# DUF3820 family protein: the helical face covered by a nanobody

The nanobody covers a mostly helical surface of the target, a DUF3820 family protein. The surface is largely greasy, with leucines, an isoleucine and a phenylalanine, but it also carries an acid, a base and a few polar groups that need partners. Two loops border it, one near the start of the chain and one holding a tryptophan.

All structures and binding effects described here were computed, and none was measured in a laboratory. Whether any of these designs really binds is unknown.

Target sequence: MELHPDPRFLIDLVNARMPYGRFEGSWLTDLPVFYLEWFERQGWPSGKLGQQLATMYEIKINGLTRLLPPLIREHRQSSSGD

Starting nanobody: EVQLVESGGGLVQAGESLRLSCAASGSISSMNVVGWYRQPPGKQREGVAAILGDVLRNYAESVKGRFAISKANAKNTVYLQMNSLRPEDTAVYYCKVLHGVKSYWGQGTQVTVSS

Modelled complex:
């Protein structure tokens, strides 16, 4: 079995918004680390949202957040409304 | 279930190089976030290097310019090339892989750098 990078996953990540809760409507890439830490302690949601939140947590704790802006500029579909 | 096995550690002299490997096996479909961590003797585990996807890399300031993280996706393997090693790089090195919502850790490989 081969592992592949999944470029769609990262594109989807930078285009995802929080669908509920305290930060409903916020880009997942903008969620504060304390909110992601709460999910880490309580459990991630099921499905794609949970994978996306867990990925954002790992990105933030590894200092990778500052590398996302080029990906956002190139791939974020709703940037026209900002 | 994912298993991670680190290898490539050992005893080297200051200034020498080592390449660490982290081979992932089991039910794994992608390695979108991978990190290397180390635990020096008597200290807390600290981040060393991370890669997001294939190209977005970050490094601890203490290792920038000396260490390089890379992936071989066809082999489910992540590497840490460690050049110009110093005694303060002495630690147990761990890889960590996020798969799904779970983070998996290897058992660690010892790197010892003598002066």
């Amino acid at each position: 079995m081969e592992l592949h990078p999944d470029p769609r996953f990262l594109i989807d990540l930078v285009n995802a918004r929080m669908p509920y809760g305290r930060f409903e409507g916020s880009w997942l890439t903008d969620l504060p680390v304390f909110y992601l830490e709460w999910f880490e302690r309580q459990g991630w949601p099921s499905g794609k949202l949970g994978q996306q939140l867990a990925t954002m947590y790992e990105i933030k704790i590894n200092g990778l957040t500052r590398l996302l802006p080029p990906l956002i500029r190139e791939h974020r579909q709703s940037s026209s409304g900002d | 279930e994912v298993q991670l096995v680190e290898s490539g550690g050992g005893l080297v002299q200051a200034g020498e190089s080592l390449r660490l490997s982290c081979a992932a096996s089991g039910s794994i479909s992608s390695m979108n976030v991978v990190g290397w961590y180390r635990q020096p003797p008597g200290k807390q585990r600290e981040g060393v290097a991370a890669i997001l996807g294939d190209v977005l890399r970050n490094y601890a300031e203490s290792v920038k310019g000396r260490f390089a993280i890379s992936k071989a996706n066809a082999k489910n393997t992540v590497y840490l090339q460690m050049n110009s090693l110093r005694p303060e790089d002495t630690a147990v090195y761990y890889c960590k892989v996020l798969h799904g919502v779970k983070s998996y850790w290897g058992q660690g490989t010892q790197v010892t750098v003598s002066s």

Residues are numbered sequentially along each chain, not by an antibody scheme.

## The starting interface

In the starting model, the binder's CDR2 lay along the greasy helices. Its L52 packed against target L10, I59 and L64, and its L56 against L67. Its N58 hydrogen-bonded to R66 and to the backbone of N62 and G63. From CDR3, binder K96 formed a salt bridge with target E58, L98 packed on A54, T55 and E58, and V101 sat against W44, G50, Q51 and A54. CDR1 added V33 beside E58 and N32 near F9. This design was the first reference.

## CDR2 and CDR3 on the helices

The first mutant carried L98E in CDR3, and it ranked worse than the reference. L98 had packed on target A54, T55 and E58. With glutamate there, the model gave no reliable placement, so the new contacts cannot be read. A likely reason is charge: the mutation brings an acid towards the target's own acid, E58. The reference stayed as it was.

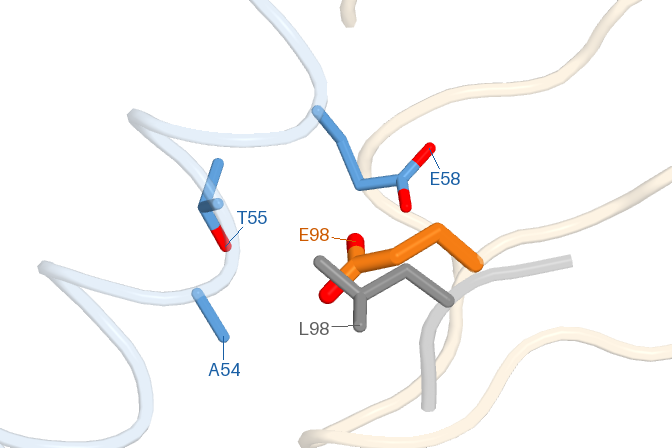
Close-up of L98E near target A54, T55 and E58, with the old side chain in gray, the new one in orange and the target's residues in blue. Here and below, any dashes link polar atoms that lie close in one sampled model; some don't hold up in repeat predictions, and the text doesn't count them.

N58I, in CDR2, was also predicted to weaken binding. The asparagine side chain had hydrogen-bonded to R66 and to the backbone of N62 and G63, while packing on L64. Isoleucine can pack but has no polar group to replace those hydrogen bonds, which probably explains the loss. The pose was uncertain, and the reference was kept.

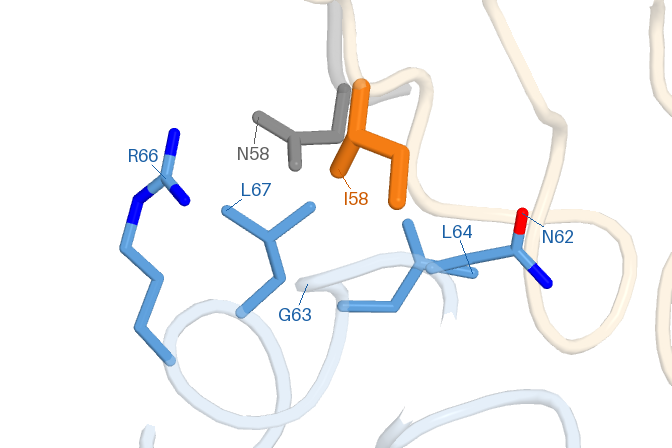
Close-up of N58I, laid onto the earlier design's pose, with target N62, G63, L64, R66 and L67.

The next mutant paired D54N in CDR2 with V101W in CDR3, and it ranked far worse. D54 had packed on target P5, and V101 on W44, G50, Q51 and A54. Neither new side chain could be placed with confidence. Tryptophan is much larger than valine and may not have fitted, but the pair does not show which mutation did the harm. The reference did not change.

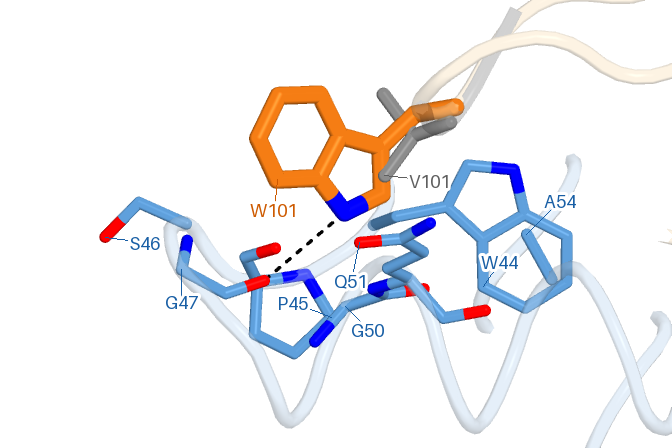
Close-up of V101W beside target W44, G50, Q51 and A54.

A triple mutant, G53H, N58Q and L98H, brought another large predicted loss. In the reference, G53 made only slight contact with L10, N58 held its hydrogen bonds to N62, G63 and R66, and L98 packed on A54, T55 and E58. All three new side chains were bulkier or more polar than the old ones, which may have upset the fit. No dependable pose emerged, and the blame cannot be divided among them. The reference stood.

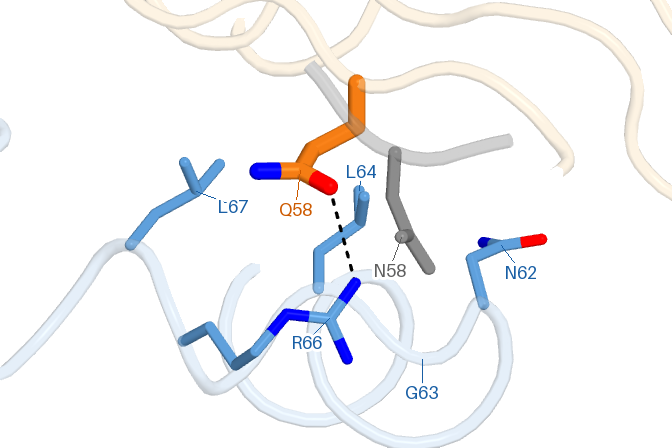
Close-up of N58Q with target N62, G63, L64, R66 and L67.

## The CDR2 edge, E58 and the first loop

R57K, at the edge of CDR2, was predicted to strengthen binding. Both the old arginine and the new lysine only grazed target L64 and L67, and both are positively charged. The contacts therefore do not explain the gain. The mutant became the new reference, with K57 in place.

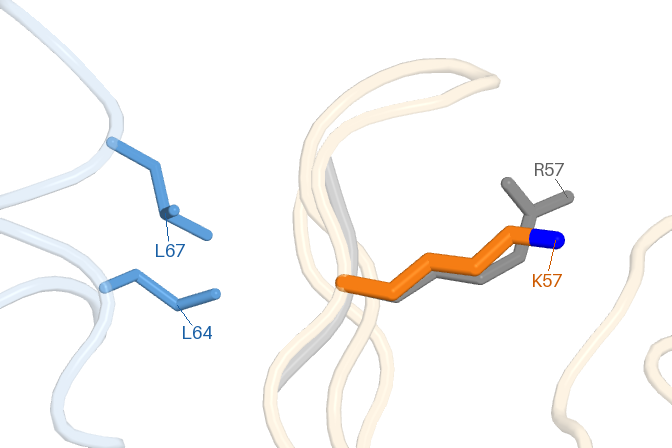
Close-up of R57K near target L64 and L67.

V33I, in CDR1, ranked worse than this reference. Valine had packed on target E58, and isoleucine kept that contact and added I59. Elsewhere, however, binder L52 lost its packing on L64. The slightly larger side chain may have cost more at L52 than it gained at I59. The mutation was not carried forward.

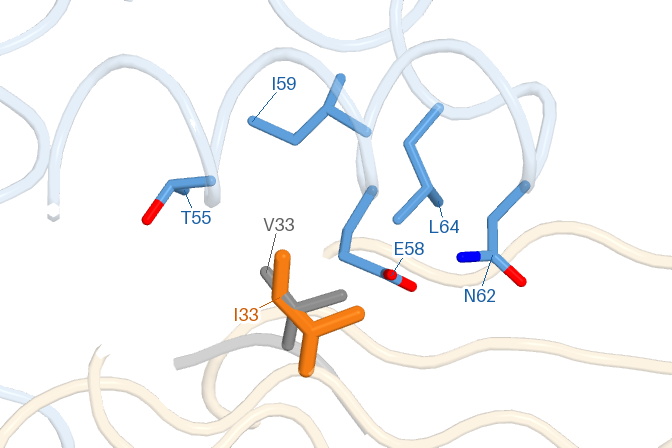
Close-up of V33I with target E58, I59 and neighbouring residues T55, N62 and L64.

I28V in CDR1 and G53D in CDR2 were tested together, with a predicted loss. Position 28 had no steady contact with the target before or after. Position 53 went from a faint touch on L10 to packing against it, while binder L52 again let go of L64. Glycine has no side chain, so adding one at 53 may have crowded the loop, though the two mutations were not separated. The reference remained.

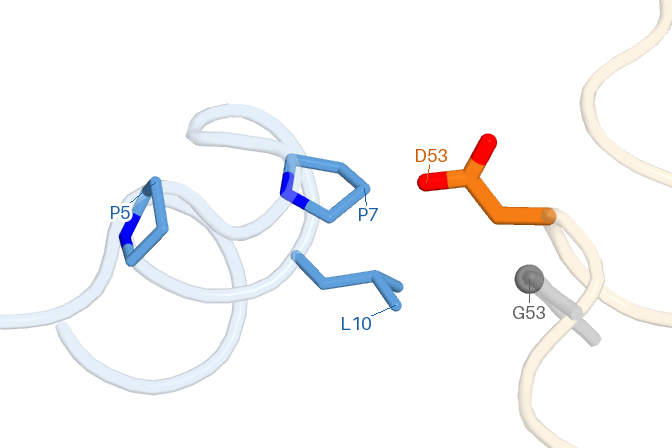
Close-up of G53D with target P5, P7 and L10.

The mutant with S30A in CDR1 and K96R in CDR3 ranked about level with the reference, so the pair was predicted to be harmless. A30 now packed on target L3, where S30 had made no steady contact. R96 kept the salt bridge with E58 and also packed on it, as expected when one positive side chain replaces another. The backbone of V101 gained a hydrogen bond to W44, while N58 lost its bond to the backbone of N62. With no gain in rank, the pair was not adopted.

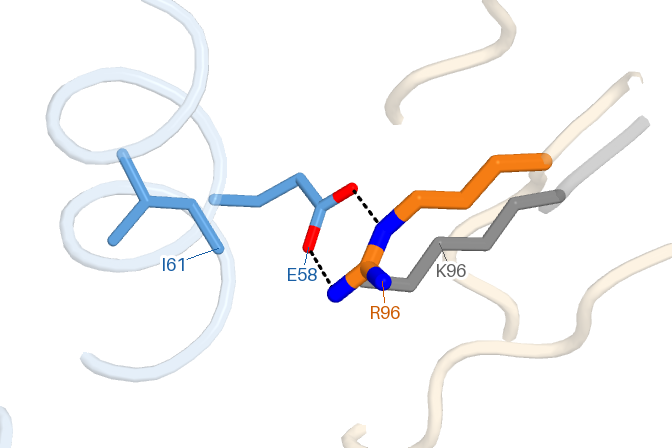
Close-up of K96R with target E58 and I61.

## All three loops at once

A50L and L52W in CDR2, joined by V101I in CDR3, made a mutant that ranked far worse. A50 had packed on target N62 and L64, L52 on L10, I59 and L64, and V101 on W44, G50, Q51 and A54. Every mutation added bulk, and together they may have overfilled the interface. The model found no trustworthy pose, so no single mutation can be blamed. The reference was unchanged.

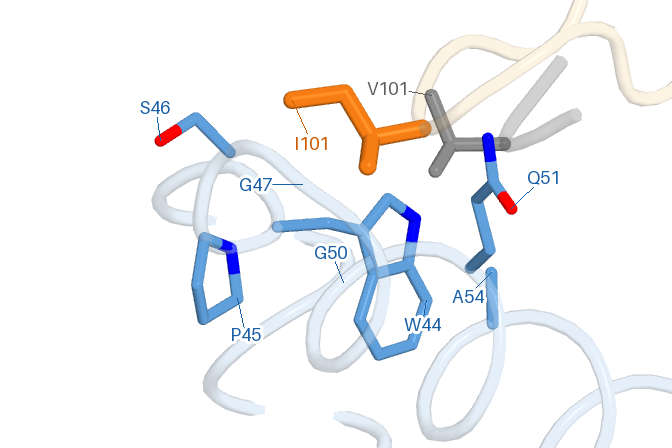
Close-up of V101I with target W44, G50, Q51 and A54.

N32F in CDR1 plus K96H in CDR3 was predicted to be very harmful. N32 had lightly touched P5, D6 and F9, and K96 had held its salt bridge with E58. Histidine is mostly uncharged at neutral pH, so a weaker pull on E58 is a plausible cause. The placement was too uncertain to confirm that, or to rule out the phenylalanine. The reference was retained.

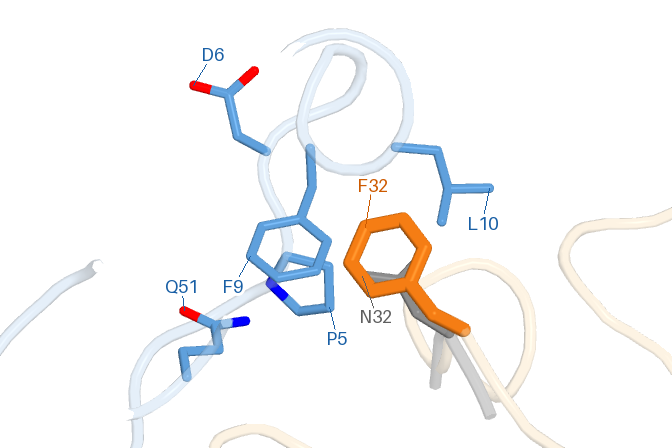
Close-up of N32F with target P5, D6 and F9.

The mutant with D54I and L56R in CDR2 and K96M in CDR3 also ranked far worse. Before the change, D54 grazed P5, L56 packed on L67, and K96 paired with E58. Methionine cannot form a salt bridge, and arginine brings a charge to greasy L67, so either could have contributed. The pose was unclear and the three effects cannot be separated. The reference held.

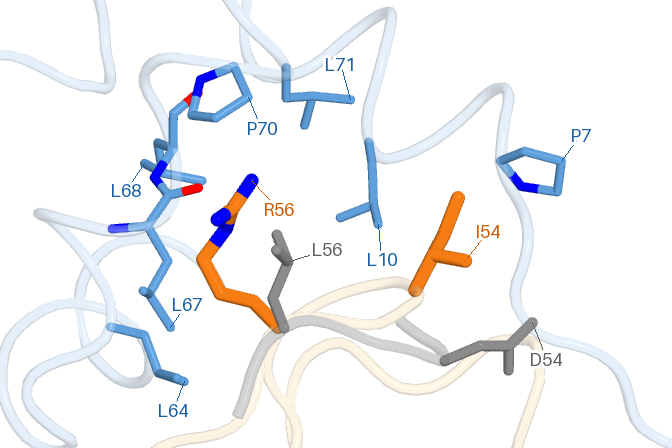
Close-up of L56R and D54I, laid onto the earlier design's pose, with target P7, L10, L64 and L67.

L52E in CDR2, with K96R and G100A in CDR3, gave another large predicted loss. L52 had packed on L10, I59 and L64, K96 had bridged to E58, and G100 had only brushed Q51 and A54. Glutamate places a charge among greasy target residues, which makes it a reasonable suspect, but the mutant does not isolate it. No firm pose was available, and the reference stayed.

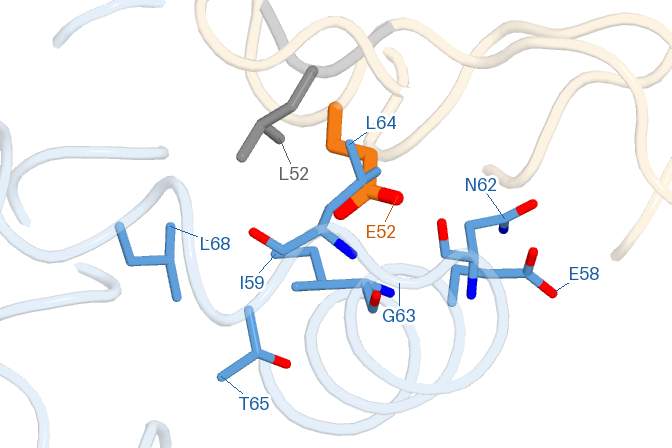
Close-up of L52E, laid onto the earlier design's pose, with target I59, L64 and nearby E58.

## CDR1 and the neighbouring CDR3 contacts

V33N, a single mutation in CDR1, ranked far worse. The valine it replaced had packed on target E58. Asparagine is similar in size but polar, so the loss of a greasy side chain is the likeliest reason. The model did not place the mutant reliably, and the reference was kept.

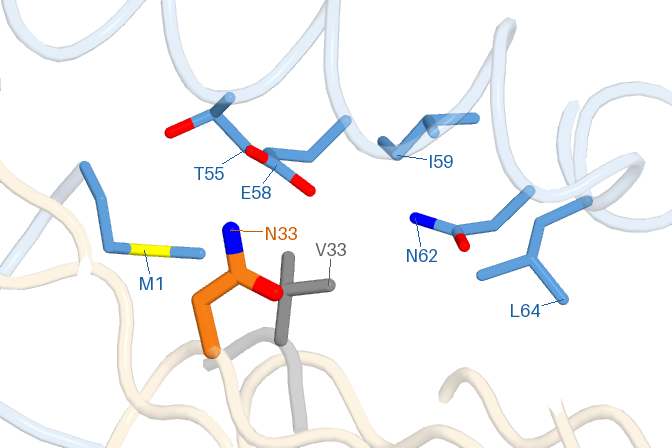
Close-up of V33N with target T55, E58, I59 and N62.

L98F, in CDR3, was predicted to weaken binding. The phenylalanine still packed on A54, T55 and E58, just as the leucine had. The losses lay elsewhere: L52 no longer packed on L64, N58 lost its hydrogen bond to the backbone of N62, and S103 lost its bond to E58. The larger ring may have disturbed these neighbours. L98 therefore remained in the reference.

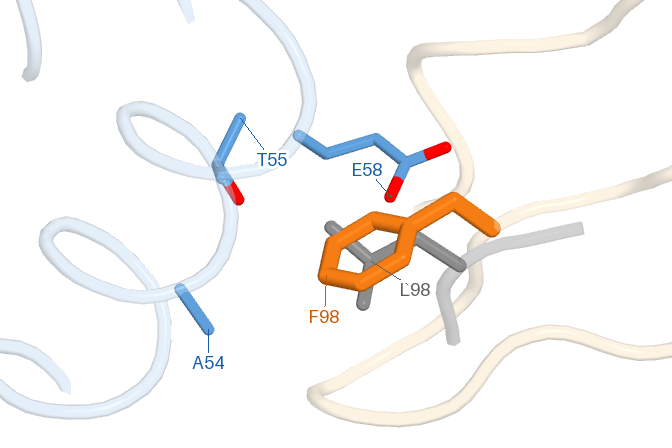
Close-up of L98F with target A54, T55 and E58.

N32Q in CDR1 and V101I in CDR3 were made together, and the mutant ranked better. N32 had only skimmed P5, D6 and F9, whereas Q32 packed on F9 and T55 and hydrogen-bonded to T55. I101 kept W44, G50 and Q51 but lost A54, and N58 gained packing on L64. The longer polar side chain at 32 could account for the new bond, though the gain belongs to the pair. Both mutations entered the new reference.

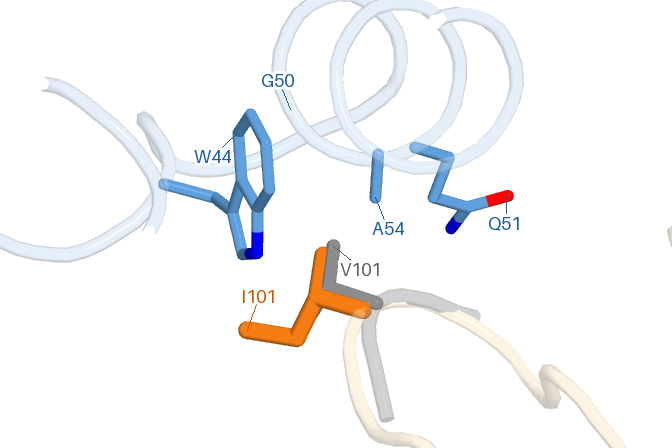
Close-up of V101I with target W44, G50, Q51 and A54.

The CDR2 pair G53I and D54N ranked worse than that reference. I53 packed on target P5, F9 and L10, where glycine had barely met P5, and N54 kept the packing on P5. More contact thus came with a weaker prediction. Crowding by the new side chain at 53 is possible, but the contacts do not prove it, and the mutations were not separated. The reference did not move.

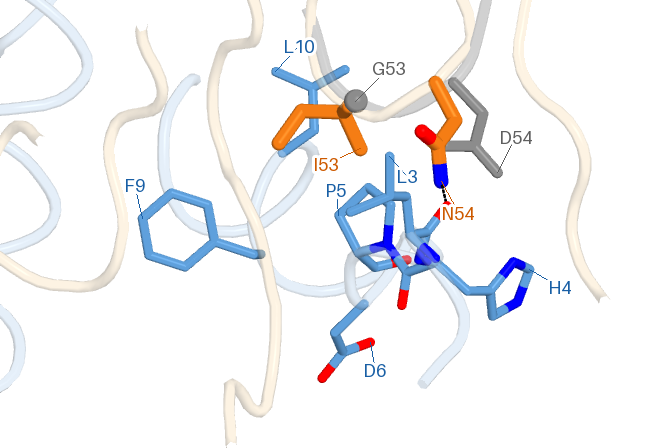
Close-up of G53I and D54N with target P5, F9 and L10.

## From E58 to L67 and W44

V33I in CDR1, K57Y in CDR2 and S103T in CDR3 formed a mutant that ranked far better. I33 still packed on E58, Y57 lightly touched L67, and T103 only grazed E58, where S103 had hydrogen-bonded to it. Elsewhere L52 gained L67, V55 gained P7 and L56 gained L10. In exchange, A50 lost N62, L52 lost L10, and N58 lost its bond to the backbone of N62. The added greasy packing may explain the gain, which cannot be assigned to any one mutation. All three were carried into the new reference.

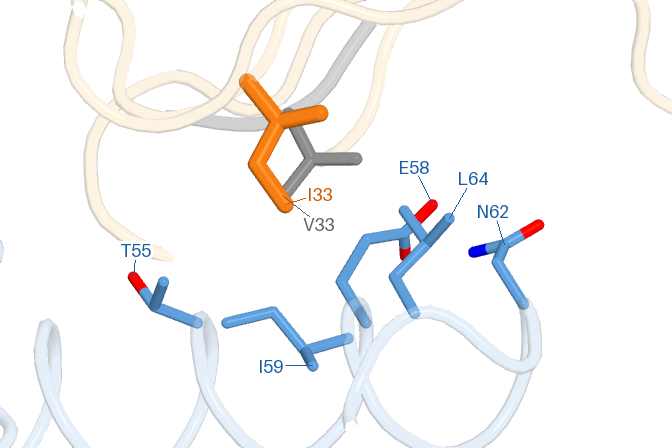
Close-up of V33I with target E58, I59 and neighbouring residues T55, N62 and L64.

S29Y in CDR1 with K96Y in CDR3 ranked far worse. Y29 made slight contact with P5, where S29 had no steady contact. Y96 packed on L64 instead of forming the salt bridge with E58, and the whole binder adopted a different pose. Tyrosine lacks lysine's positive charge, so the lost pairing with E58 is a likely factor, although S29Y was present too. The reference was kept.

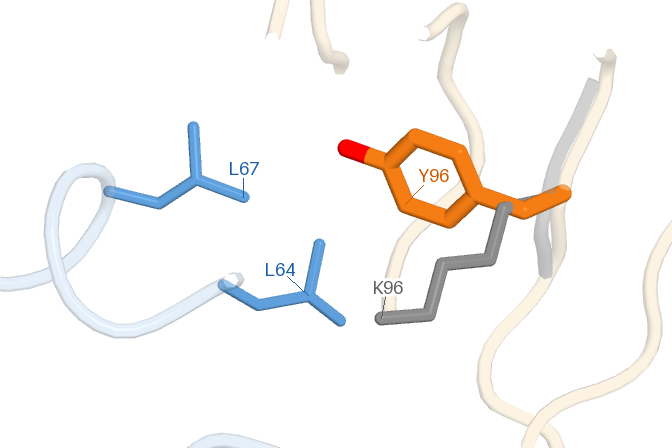
Close-up of K96Y, with the old binder laid onto the new pose, near target L64 and L67.

L98Y, G100E and I101S, all in CDR3, gave a mutant with a large predicted loss. Y98 packed on W44, Q51 and A54 instead of T55, and E100 lost the slight contact G100 had made with Q51 and A54. The side chain of S101 hydrogen-bonded to the backbone of P45, but the packing of I101 on W44, G50, Q51 and A54 was gone. Q32 also lost its bond to T55, and L52 its packing on L67. Replacing greasy I101 with small, polar serine may have contributed, but the three mutations cannot be told apart. The reference was unchanged.

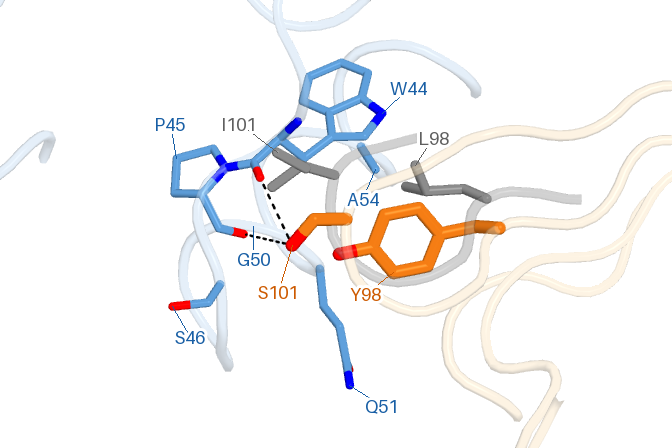
Close-up of I101S and L98Y, with the old binder laid onto the new pose, near target W44, P45, Q51 and A54.

## The final reference

The overall best was the mutant that introduced V33I, K57Y and S103T. Relative to the starting nanobody it carries N32Q, V33I, R57Y, V101I and S103T, and its predicted binding ranked far better.

Final nanobody: EVQLVESGGGLVQAGESLRLSCAASGSISSMQIVGWYRQPPGKQREGVAAILGDVLYNYAESVKGRFAISKANAKNTVYLQMNSLRPEDTAVYYCKVLHGIKTYWGQGTQVTVSS

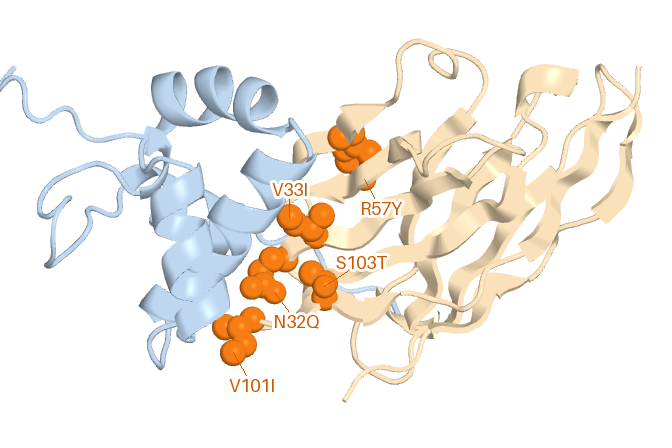
The whole final complex, with the target in pale blue, the binder in pale orange and the side chains that differ from the start as orange spheres.

## What this surface favors in a binder

The predictions favor greasy CDR2 side chains over the target's leucines. In the final model, binder L52 packs on I59, L64 and L67, and L56 on L10 and L67. Charged or oversized replacements at these positions appeared only in mutants that ranked far worse, always alongside other mutations. Position 53 is best left as glycine, since every mutant with a side chain there lost ground, though never in isolation.

Among these greasy contacts, N58 supplies polarity, and its bond to R66 persists in the final model. Isoleucine alone was predicted to be harmful there. Glutamine appeared only in a failed triple, so its own effect is unknown.

Position 96 appears to need a positive charge facing E58. Arginine was harmless in one pair, while every mutant with histidine, methionine or tyrosine there ranked far worse, in each case with other mutations present. Position 98 favors leucine: glutamate and phenylalanine each ranked worse alone, and histidine and tyrosine appeared in mutants that did worse still.

At 101, a medium-sized greasy side chain suits the patch formed by W44, G50, Q51 and A54. Isoleucine was part of one improved pair, while tryptophan and serine came with large losses. At 33, the predictions favor a greasy side chain over asparagine, but isoleucine depended on its setting: it was harmful alone and part of a large gain with K57Y and S103T. Glutamine at 32 offers a bond to T55, and tyrosine at 57 is promising near L67, but neither was tested alone.

The main things to avoid are acids near E58, charges set against the leucines, and extra bulk where the fit is already close. More contacts did not reliably mean a better prediction.